# Substitutions in a minibinder against a CsbD-like domain-containing protein

Target, a CsbD-like domain-containing protein from Mortierellaceae (possibly a single domain of it): MSSYMGSAKQFVGQKLGSPDMVASGVAQKNQADNILRDATAKTHAEGHGHNVEGQAQKKVGSLTGDKTMYAKGEVNDAIGNAQRSV

Starting minibinder, 91 residues: SRDAMLAFRNFERLIRATGDPRRIVRILKRKERSVSRPALKKLIRAVIRDFDIAMEEGEDEAMAEMLNKFLGALKQIVEKEMRRELRRAHQ

The two are predicted to dock like this:
Amino acid sequence: MSSYMGSAKQFVGQKLGSPDMVASGVAQKNQADNILRDATAKTHAEGHGHNVEGQAQKKVGSLTGDKTMYAKGEVNDAIGNAQRSV
Amino acid sequence: SRDAMLAFRNFERLIRATGDPRRIVRILKRKERSVSRPALKKLIRAVIRDFDIAMEEGEDEAMAEMLNKFLGALKQIVEKEMRRELRRAHQ
Repeated sequence: MSSYMGSAKQFVGQKLGSPDMVASGVAQKNQADNILRDATAKTHAEGHGHNVEGQAQKKVGSLTGDKTMYAKGEVNDAIGNAQRSV
Repeated sequence: SRDAMLAFRNFERLIRATGDPRRIVRILKRKERSVSRPALKKLIRAVIRDFDIAMEEGEDEAMAEMLNKFLGALKQIVEKEMRRELRRAHQ
């Protein structure tokens, strides 16, 4: 967690007039909350991608009789479910 | 925590150093028993089941792909948990 660039954060805060950049203790908590919120959203979005890929792989595997393609799809679905549940 | 990432790295090294698919299944079964989160248990069970299918079909590349995707996902989940712990520490 080095170098969240204070310049970029200050620029955005000053331009938008955000009061969250004013209190040092509150700013640290708010920064940590924002980082976690962004990571959660990214993980859930990646989870959706794995579910879509997994469903496509299961469909192709089922249509072609390719057991291994189906199995890869099941792993992708399980990954997506795990990422979205965290 | 740093301990969770070290545990992941050791687990990853063990999996990657093991060339025998049957041993990999045993390692995955042991990992499934040691994790407490239901979502992680379900993921590991799915990997075991579908790795067995690829092994029976002789699909070495599919087995490797499943493991790489699983390890990547597990790393991201561990990293998220570390960030969550850092957030609590700043309260």

The site is almost entirely helical. Binder helices 3 and 4 cover a nonpolar strip formed by target A71, V75, A78, I79 and A82, with target K67, K72 and E74 around one end. Helix 4 continues toward target D33, L36 and T40.

All structures and effects on binding described here are computed by a prediction model, not measured in a laboratory. Substitutions are in the binder, and each variant is compared with the parent sequence, the best design up to that point.

## 1. Positions 69, 76 and 87

The variant combines K to L at position 69, Q to S at position 76 and R to A at position 87. It comes out far ahead in the prediction and becomes the parent sequence. All three lie in helix 4. Binder K69 forms a salt bridge with target E53 and a hydrogen bond to target N76, whereas leucine only grazes target H50, V75, N76 and I79. Serine keeps the hydrogen bond to target Q83 but loses that to target E46. Alanine gives up a salt bridge with target D33 and stays against target L36. Shedding long polar side chains may suit this surface, but the contacts do not explain the gain or single out a substitution.

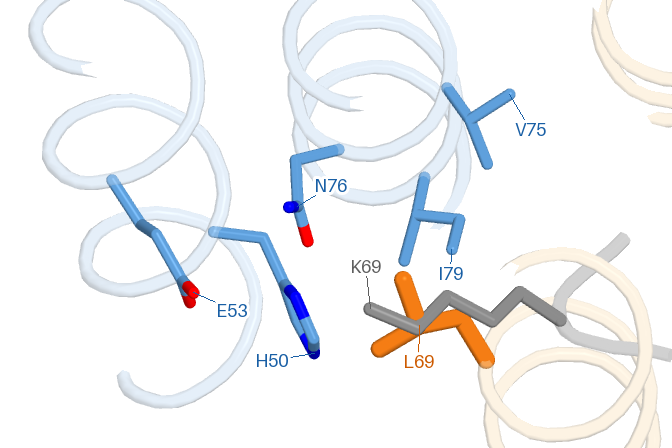
K to L at position 69, with the old side chain in gray, the new one in orange, and target H50, E53, V75, N76 and I79 in blue. Dashes in these pictures mark polar contacts in a single prediction; the description keeps to bonds found in a majority of the models.

## 2. Positions 69, 87 and 91

With L to I at position 69, A to I at position 87 and Q to F at position 91, the design falls far behind in the prediction. Binder I69 packs against target V75 and I79, binder I87 adds target A32, and binder F91 meets target K29. However, binder S76, R83 and H90 lose their respective contacts with target Q83, L36 and K29. The new packing may come at the cost of displacing helix 4.

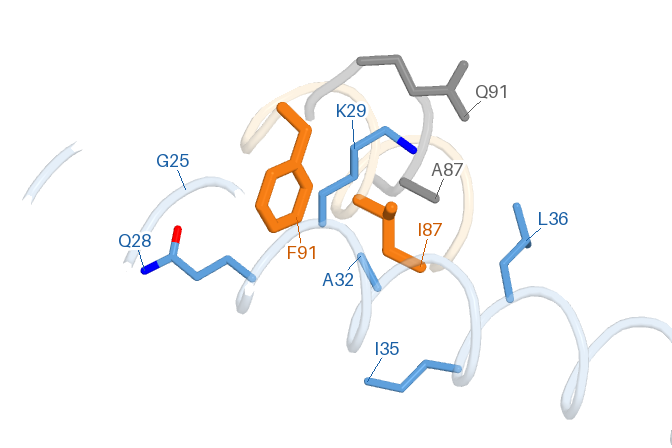
A to I at position 87 and Q to F at position 91 near target K29, A32 and L36, with the old binder laid onto the new pose.

## 3. Position 57

Changing E to Q at position 57 leaves the prediction about level, and the parent sequence stays. Both side chains only brush target K67 and T68 from helix 3, so this charge appears to matter little.

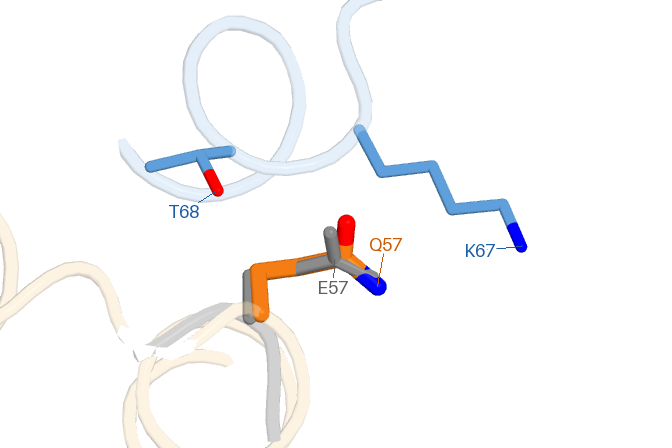
E to Q at position 57, beside target K67 and T68.

## 4. Position 65

The substitution E to G at position 65 comes out far behind. Glycine loses the salt bridge with target K72, and a new contact between binder V47 and target V75 does not compensate. Both the missing charge pair and glycine's tendency to loosen helices, here helix 4, could contribute.

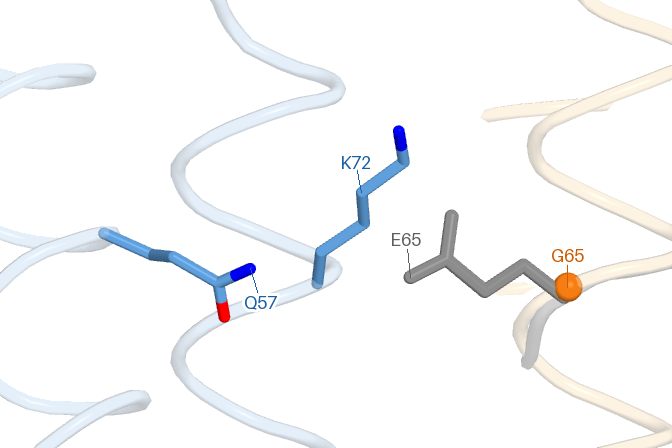
E to G at position 65, with target Q57 and K72.

## 5. Position 83

R to A at position 83 moves the design ahead in the prediction and is carried forward. Either residue rests against target I35 and L36 from helix 4. Alanine favors helices and plausibly serves this nonpolar patch without the burden of a long, charged side chain.

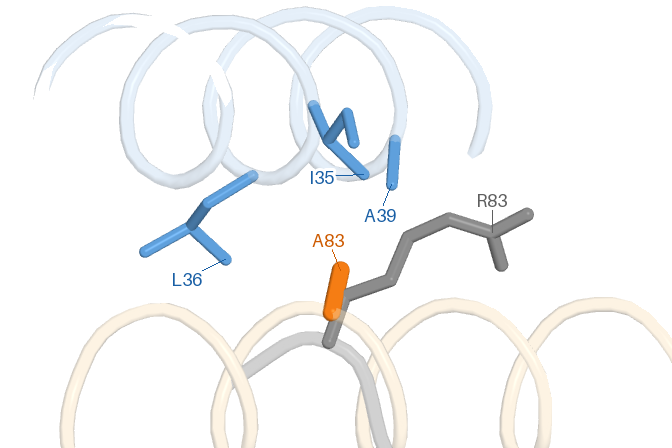
R to A at position 83, with target I35, L36 and A39.

## 6. Positions 59, 66 and 90

This variant carries E to T at position 59, M to W at position 66 and H to Y at position 90, and it lands far behind. No reliable placement on the target emerges, so its contacts are unknown. In the parent sequence, loop residue E59 meets target T68, while in helix 4, M66 sits against target A71, K72 and V75, and H90 against target Q28, K29 and A32. Tryptophan may be too bulky, although its effect is not isolated.

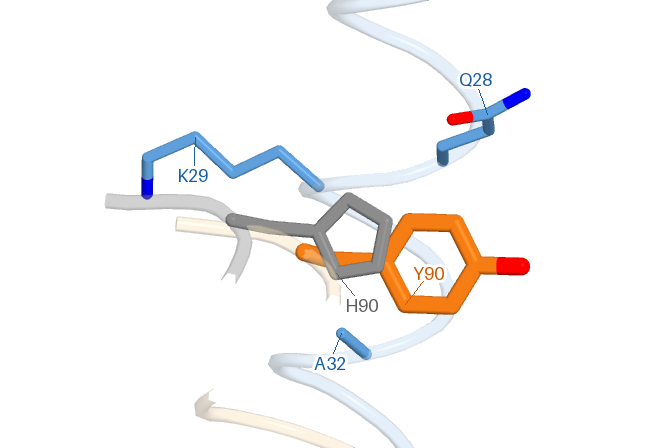
H to Y at position 90 near target Q28, K29 and A32, with the variant laid onto the earlier design's pose.

## 7. Position 79

The prediction is essentially unchanged by E to D at position 79, which is not retained. The helix 4 glutamate only skims target K42, and the shorter aspartate makes no lasting contact, so there seems little to lose.

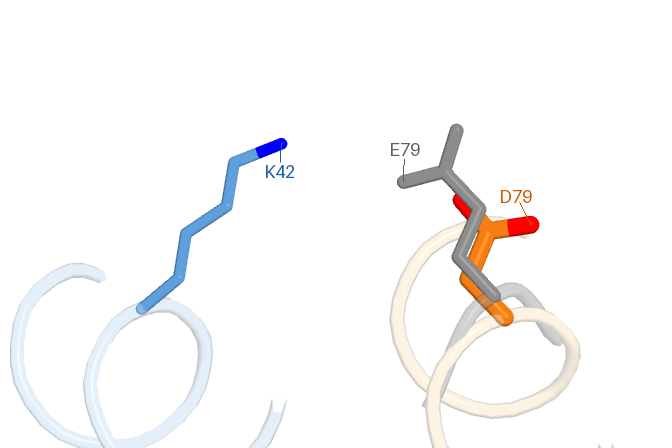
E to D at position 79, near target K42.

## 8. Position 53

A variant with I to K at position 53 comes out about even and is not adopted. In helix 3, packing against target K67 and A71 gives way to a salt bridge with target E74. Among nearby adjustments, binder E57 loses its salt bridge with target K67. The gains and losses may cancel.

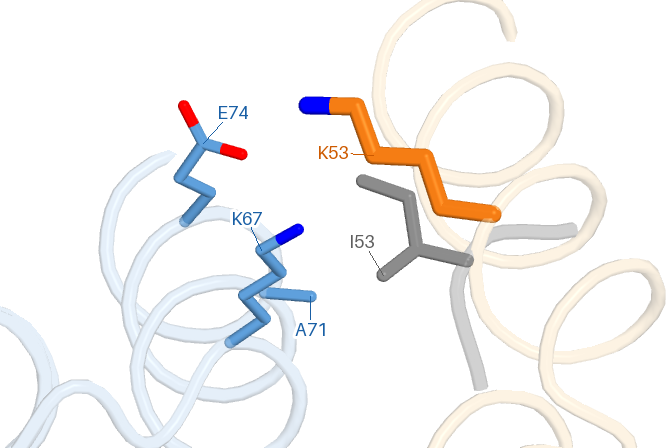
I to K at position 53, with target K67, A71 and E74.

## 9. Position 46

Substituting A to G at position 46 puts the design far behind in the prediction. Alanine lightly touches target V75 and A78, and glycine has no steady partner. So small a contact hardly explains the result, and destabilization of helix 3 by glycine is a plausible cause.

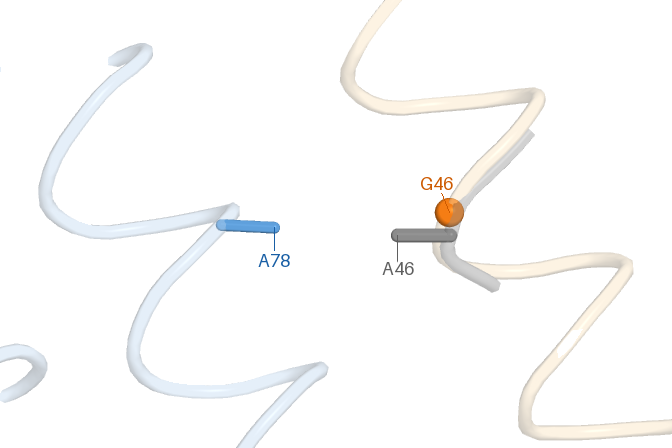
A to G at position 46, beside target A78.

## 10. Position 76

With S to P at position 76, the variant trails far behind the parent sequence. Serine's hydrogen bond to target Q83 disappears, leaving glancing contacts with target T43, E46 and Q83, although binder A73 and I77 now engage that glutamine. Proline lacks the backbone NH needed within a helix and probably distorts helix 4.

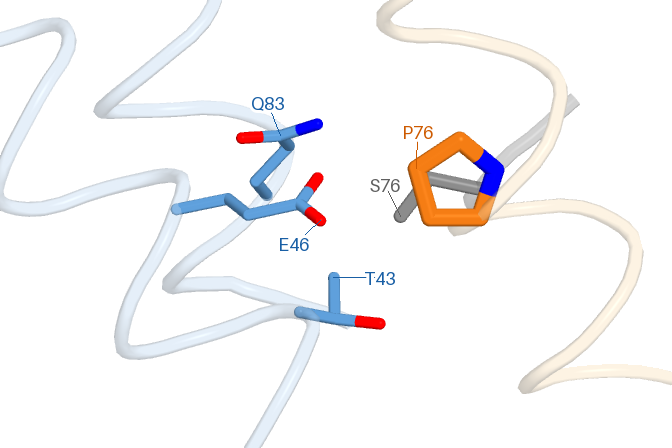
S to P at position 76, with target T43, E46 and Q83.

## 11. Position 79

E to Q at position 79 finishes about level with the parent sequence, which is kept. The faint contact with target K42 is lost, as with aspartate, suggesting that neither length nor charge counts for much here.

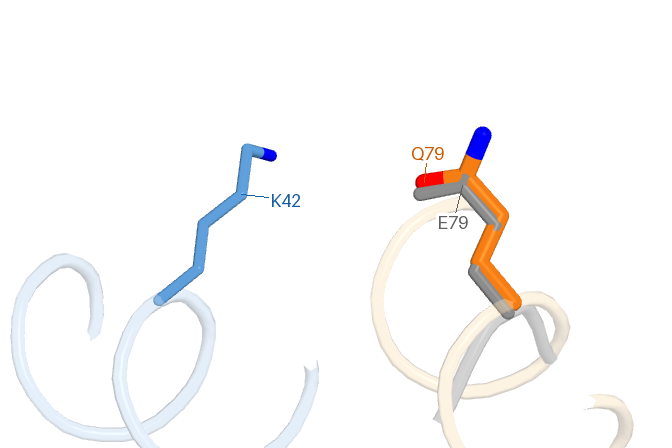
E to Q at position 79, near target K42.

## 12. Position 66

The single substitution M to K at position 66 comes out far behind, and the binder cannot be placed with confidence. Methionine lies against target A71, K72 and V75. Lysine would bring a positive charge into this largely nonpolar patch, beside a target lysine, which likely accounts for the result.

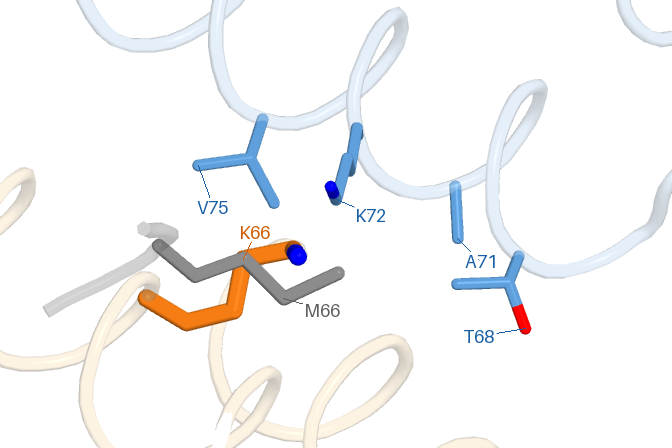
M to K at position 66, with target T68, A71, K72 and V75.

## 13. Position 43

Changing L to I at position 43 sets the design behind in the prediction. From helix 3, leucine reaches target A78, I79 and A82, while isoleucine keeps only the latter two. Binder A39 and V47 gain contacts, but binder I77 loses target V86. Branching next to the backbone seems to fit this strip less well.

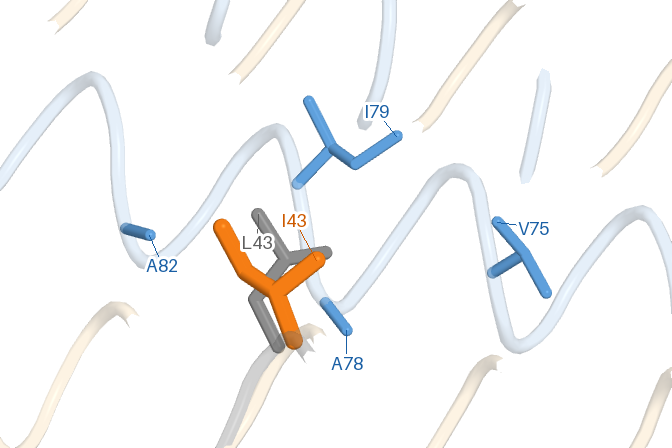
L to I at position 43, with target V75, A78, I79 and A82.

## 14. Position 80

K to V at position 80 comes out ahead and joins the parent sequence. The helix 4 lysine lies along target L36, A39, T40 and V86, hydrogen bonding to the backbone of the last. Valine instead nestles against target A39, T43 and V86, and binder R84 gains contact with target L36. Compact nonpolar packing appears to outweigh the lost hydrogen bond.

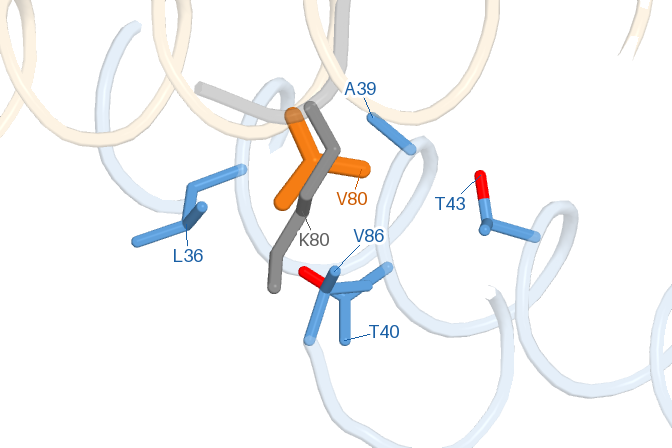
K to V at position 80, with target L36, A39, T40, T43 and V86.

## 15. Positions 65, 80 and 84

Together, E to Q at position 65, V to L at position 80 and R to I at position 84 fall behind in the prediction. Glutamine replaces the salt bridge to target K72 with a hydrogen bond, leucine adds target T40, and isoleucine keeps target L36. Binder A83 and A87 lose target L36, and binder H90 loses target K29. Either the lost charge or a shift of helix 4 could be responsible.

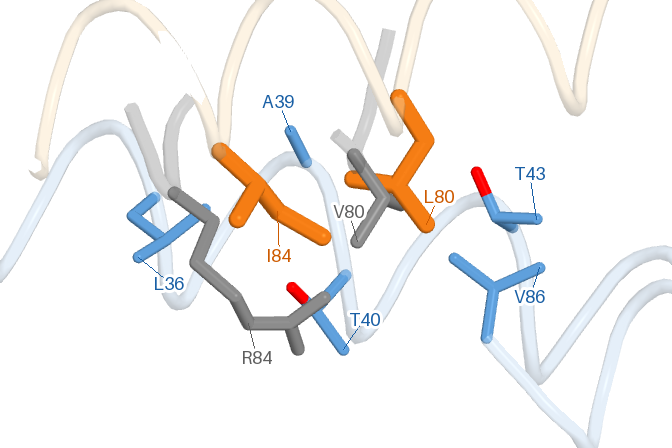
V to L at position 80 and R to I at position 84, with target L36, A39, T40, T43 and V86.

## 16. Position 47

V to L at position 47 makes little predicted difference and is not carried forward. Both residues contact target V75 from helix 3, and binder A73 gains target Q83. The extra carbon seems to fit without adding much.

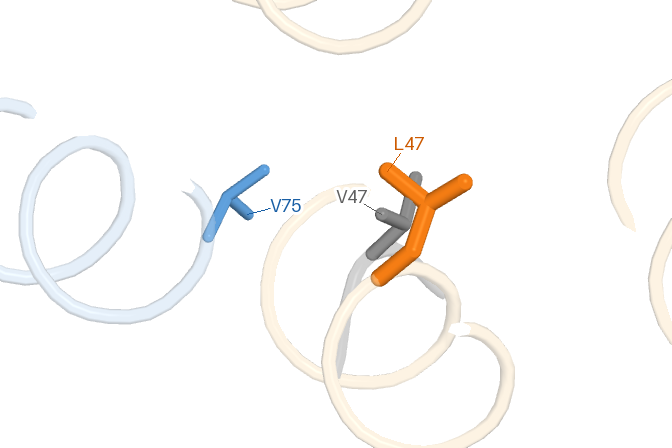
V to L at position 47, beside target V75.

## 17. Positions 53, 86 and 91

Combining I to E at position 53, L to F at position 86 and Q to R at position 91 gives a near tie, so the parent sequence stands. Phenylalanine keeps target A32 and extends from helix 4 to target A8, K9 and V12. Glutamate retreats to light contact with target K67 and A71, and the terminal residue still only brushes target K29. Binder E57 and M66 lose target K67 and K72, respectively, perhaps offsetting the added packing.

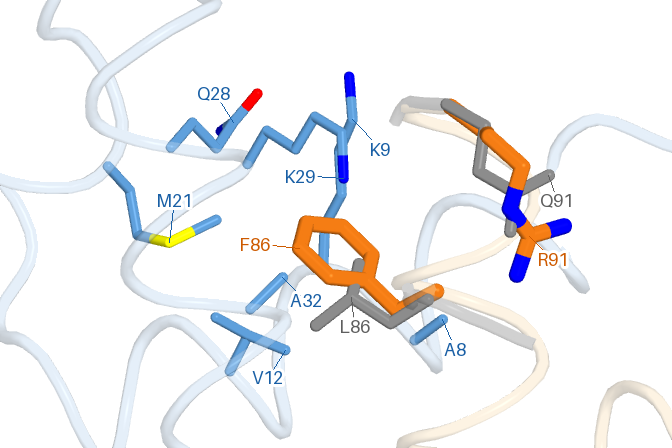
L to F at position 86 and Q to R at position 91 near target A8, K9, V12, K29 and A32, with the old binder laid onto the new pose.

## 18. Positions 59, 66 and 84

The variant with E to D at position 59, M to F at position 66 and R to L at position 84 comes out about level and is not adopted. Phenylalanine preserves the contacts with target A71, K72 and V75, leucine stays on target L36, and aspartate scarcely reaches target T68. Binder L69 gains packing against target V75 and I79, while binder D50, I53 and E57 each lose a contact. An aromatic ring thus appears acceptable at position 66, at least in this combination.

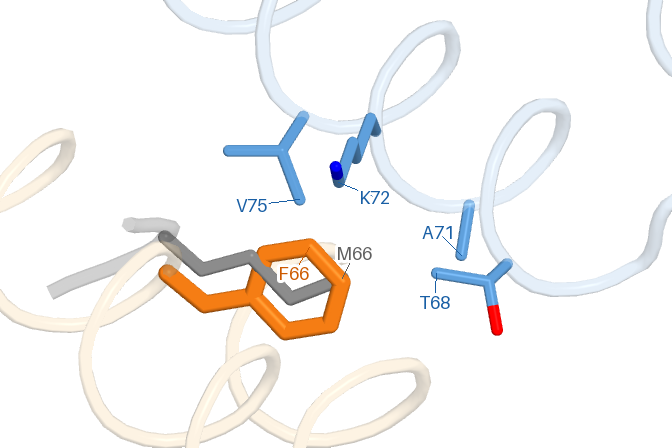
M to F at position 66, with target T68, A71, K72 and V75.

## The resulting design and what the target favors

The best design overall is variant 14: SRDAMLAFRNFERLIRATGDPRRIVRILKRKERSVSRPALKKLIRAVIRDFDIAMEEGEDEAMAEMLNLFLGALKSIVEVEMARELARAHQ

It comes out far ahead of the start, with a confidently predicted interface. It differs at binder L69, S76, V80, A83 and A87, all in helix 4.

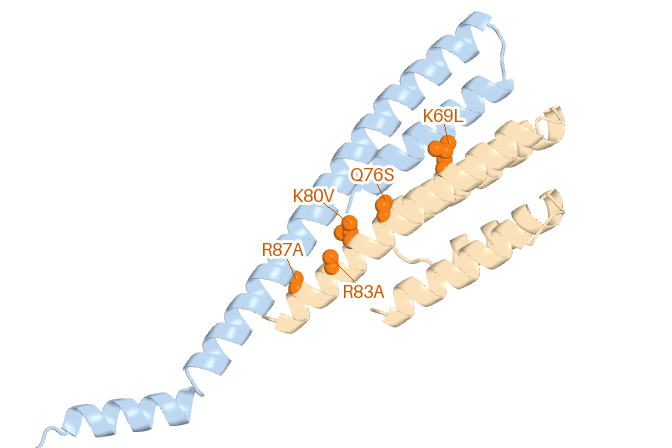
The whole final complex, with the target in pale blue, the binder in pale orange and side chains that differ from the start as orange spheres.

The predictions favor a nonpolar face over the target strip from A71 to A82, supplied by binder L43, V47, M66, A73 and I77. Leucine is preferred to isoleucine at position 43, position 47 accepts valine or leucine, and position 66 suits methionine or possibly phenylalanine. Beside this face, the favored design pairs binder E65 with target K72 and binder S76 with target Q83. Binder positions 53, 57 and 79 tolerate the substitutions tried.

Farther along helix 4, the predictions prefer compact nonpolar residues to long basic ones: valine at position 80 against target A39, T43 and V86, and alanine at position 83 against target I35 and L36. Binder L69, S76 and A87 are supported only as a group. The predictions argue against lysine at position 66, glycine at positions 46 and 65, and proline at position 76, and they favor intact, closely fitting helices over simply adding bulk.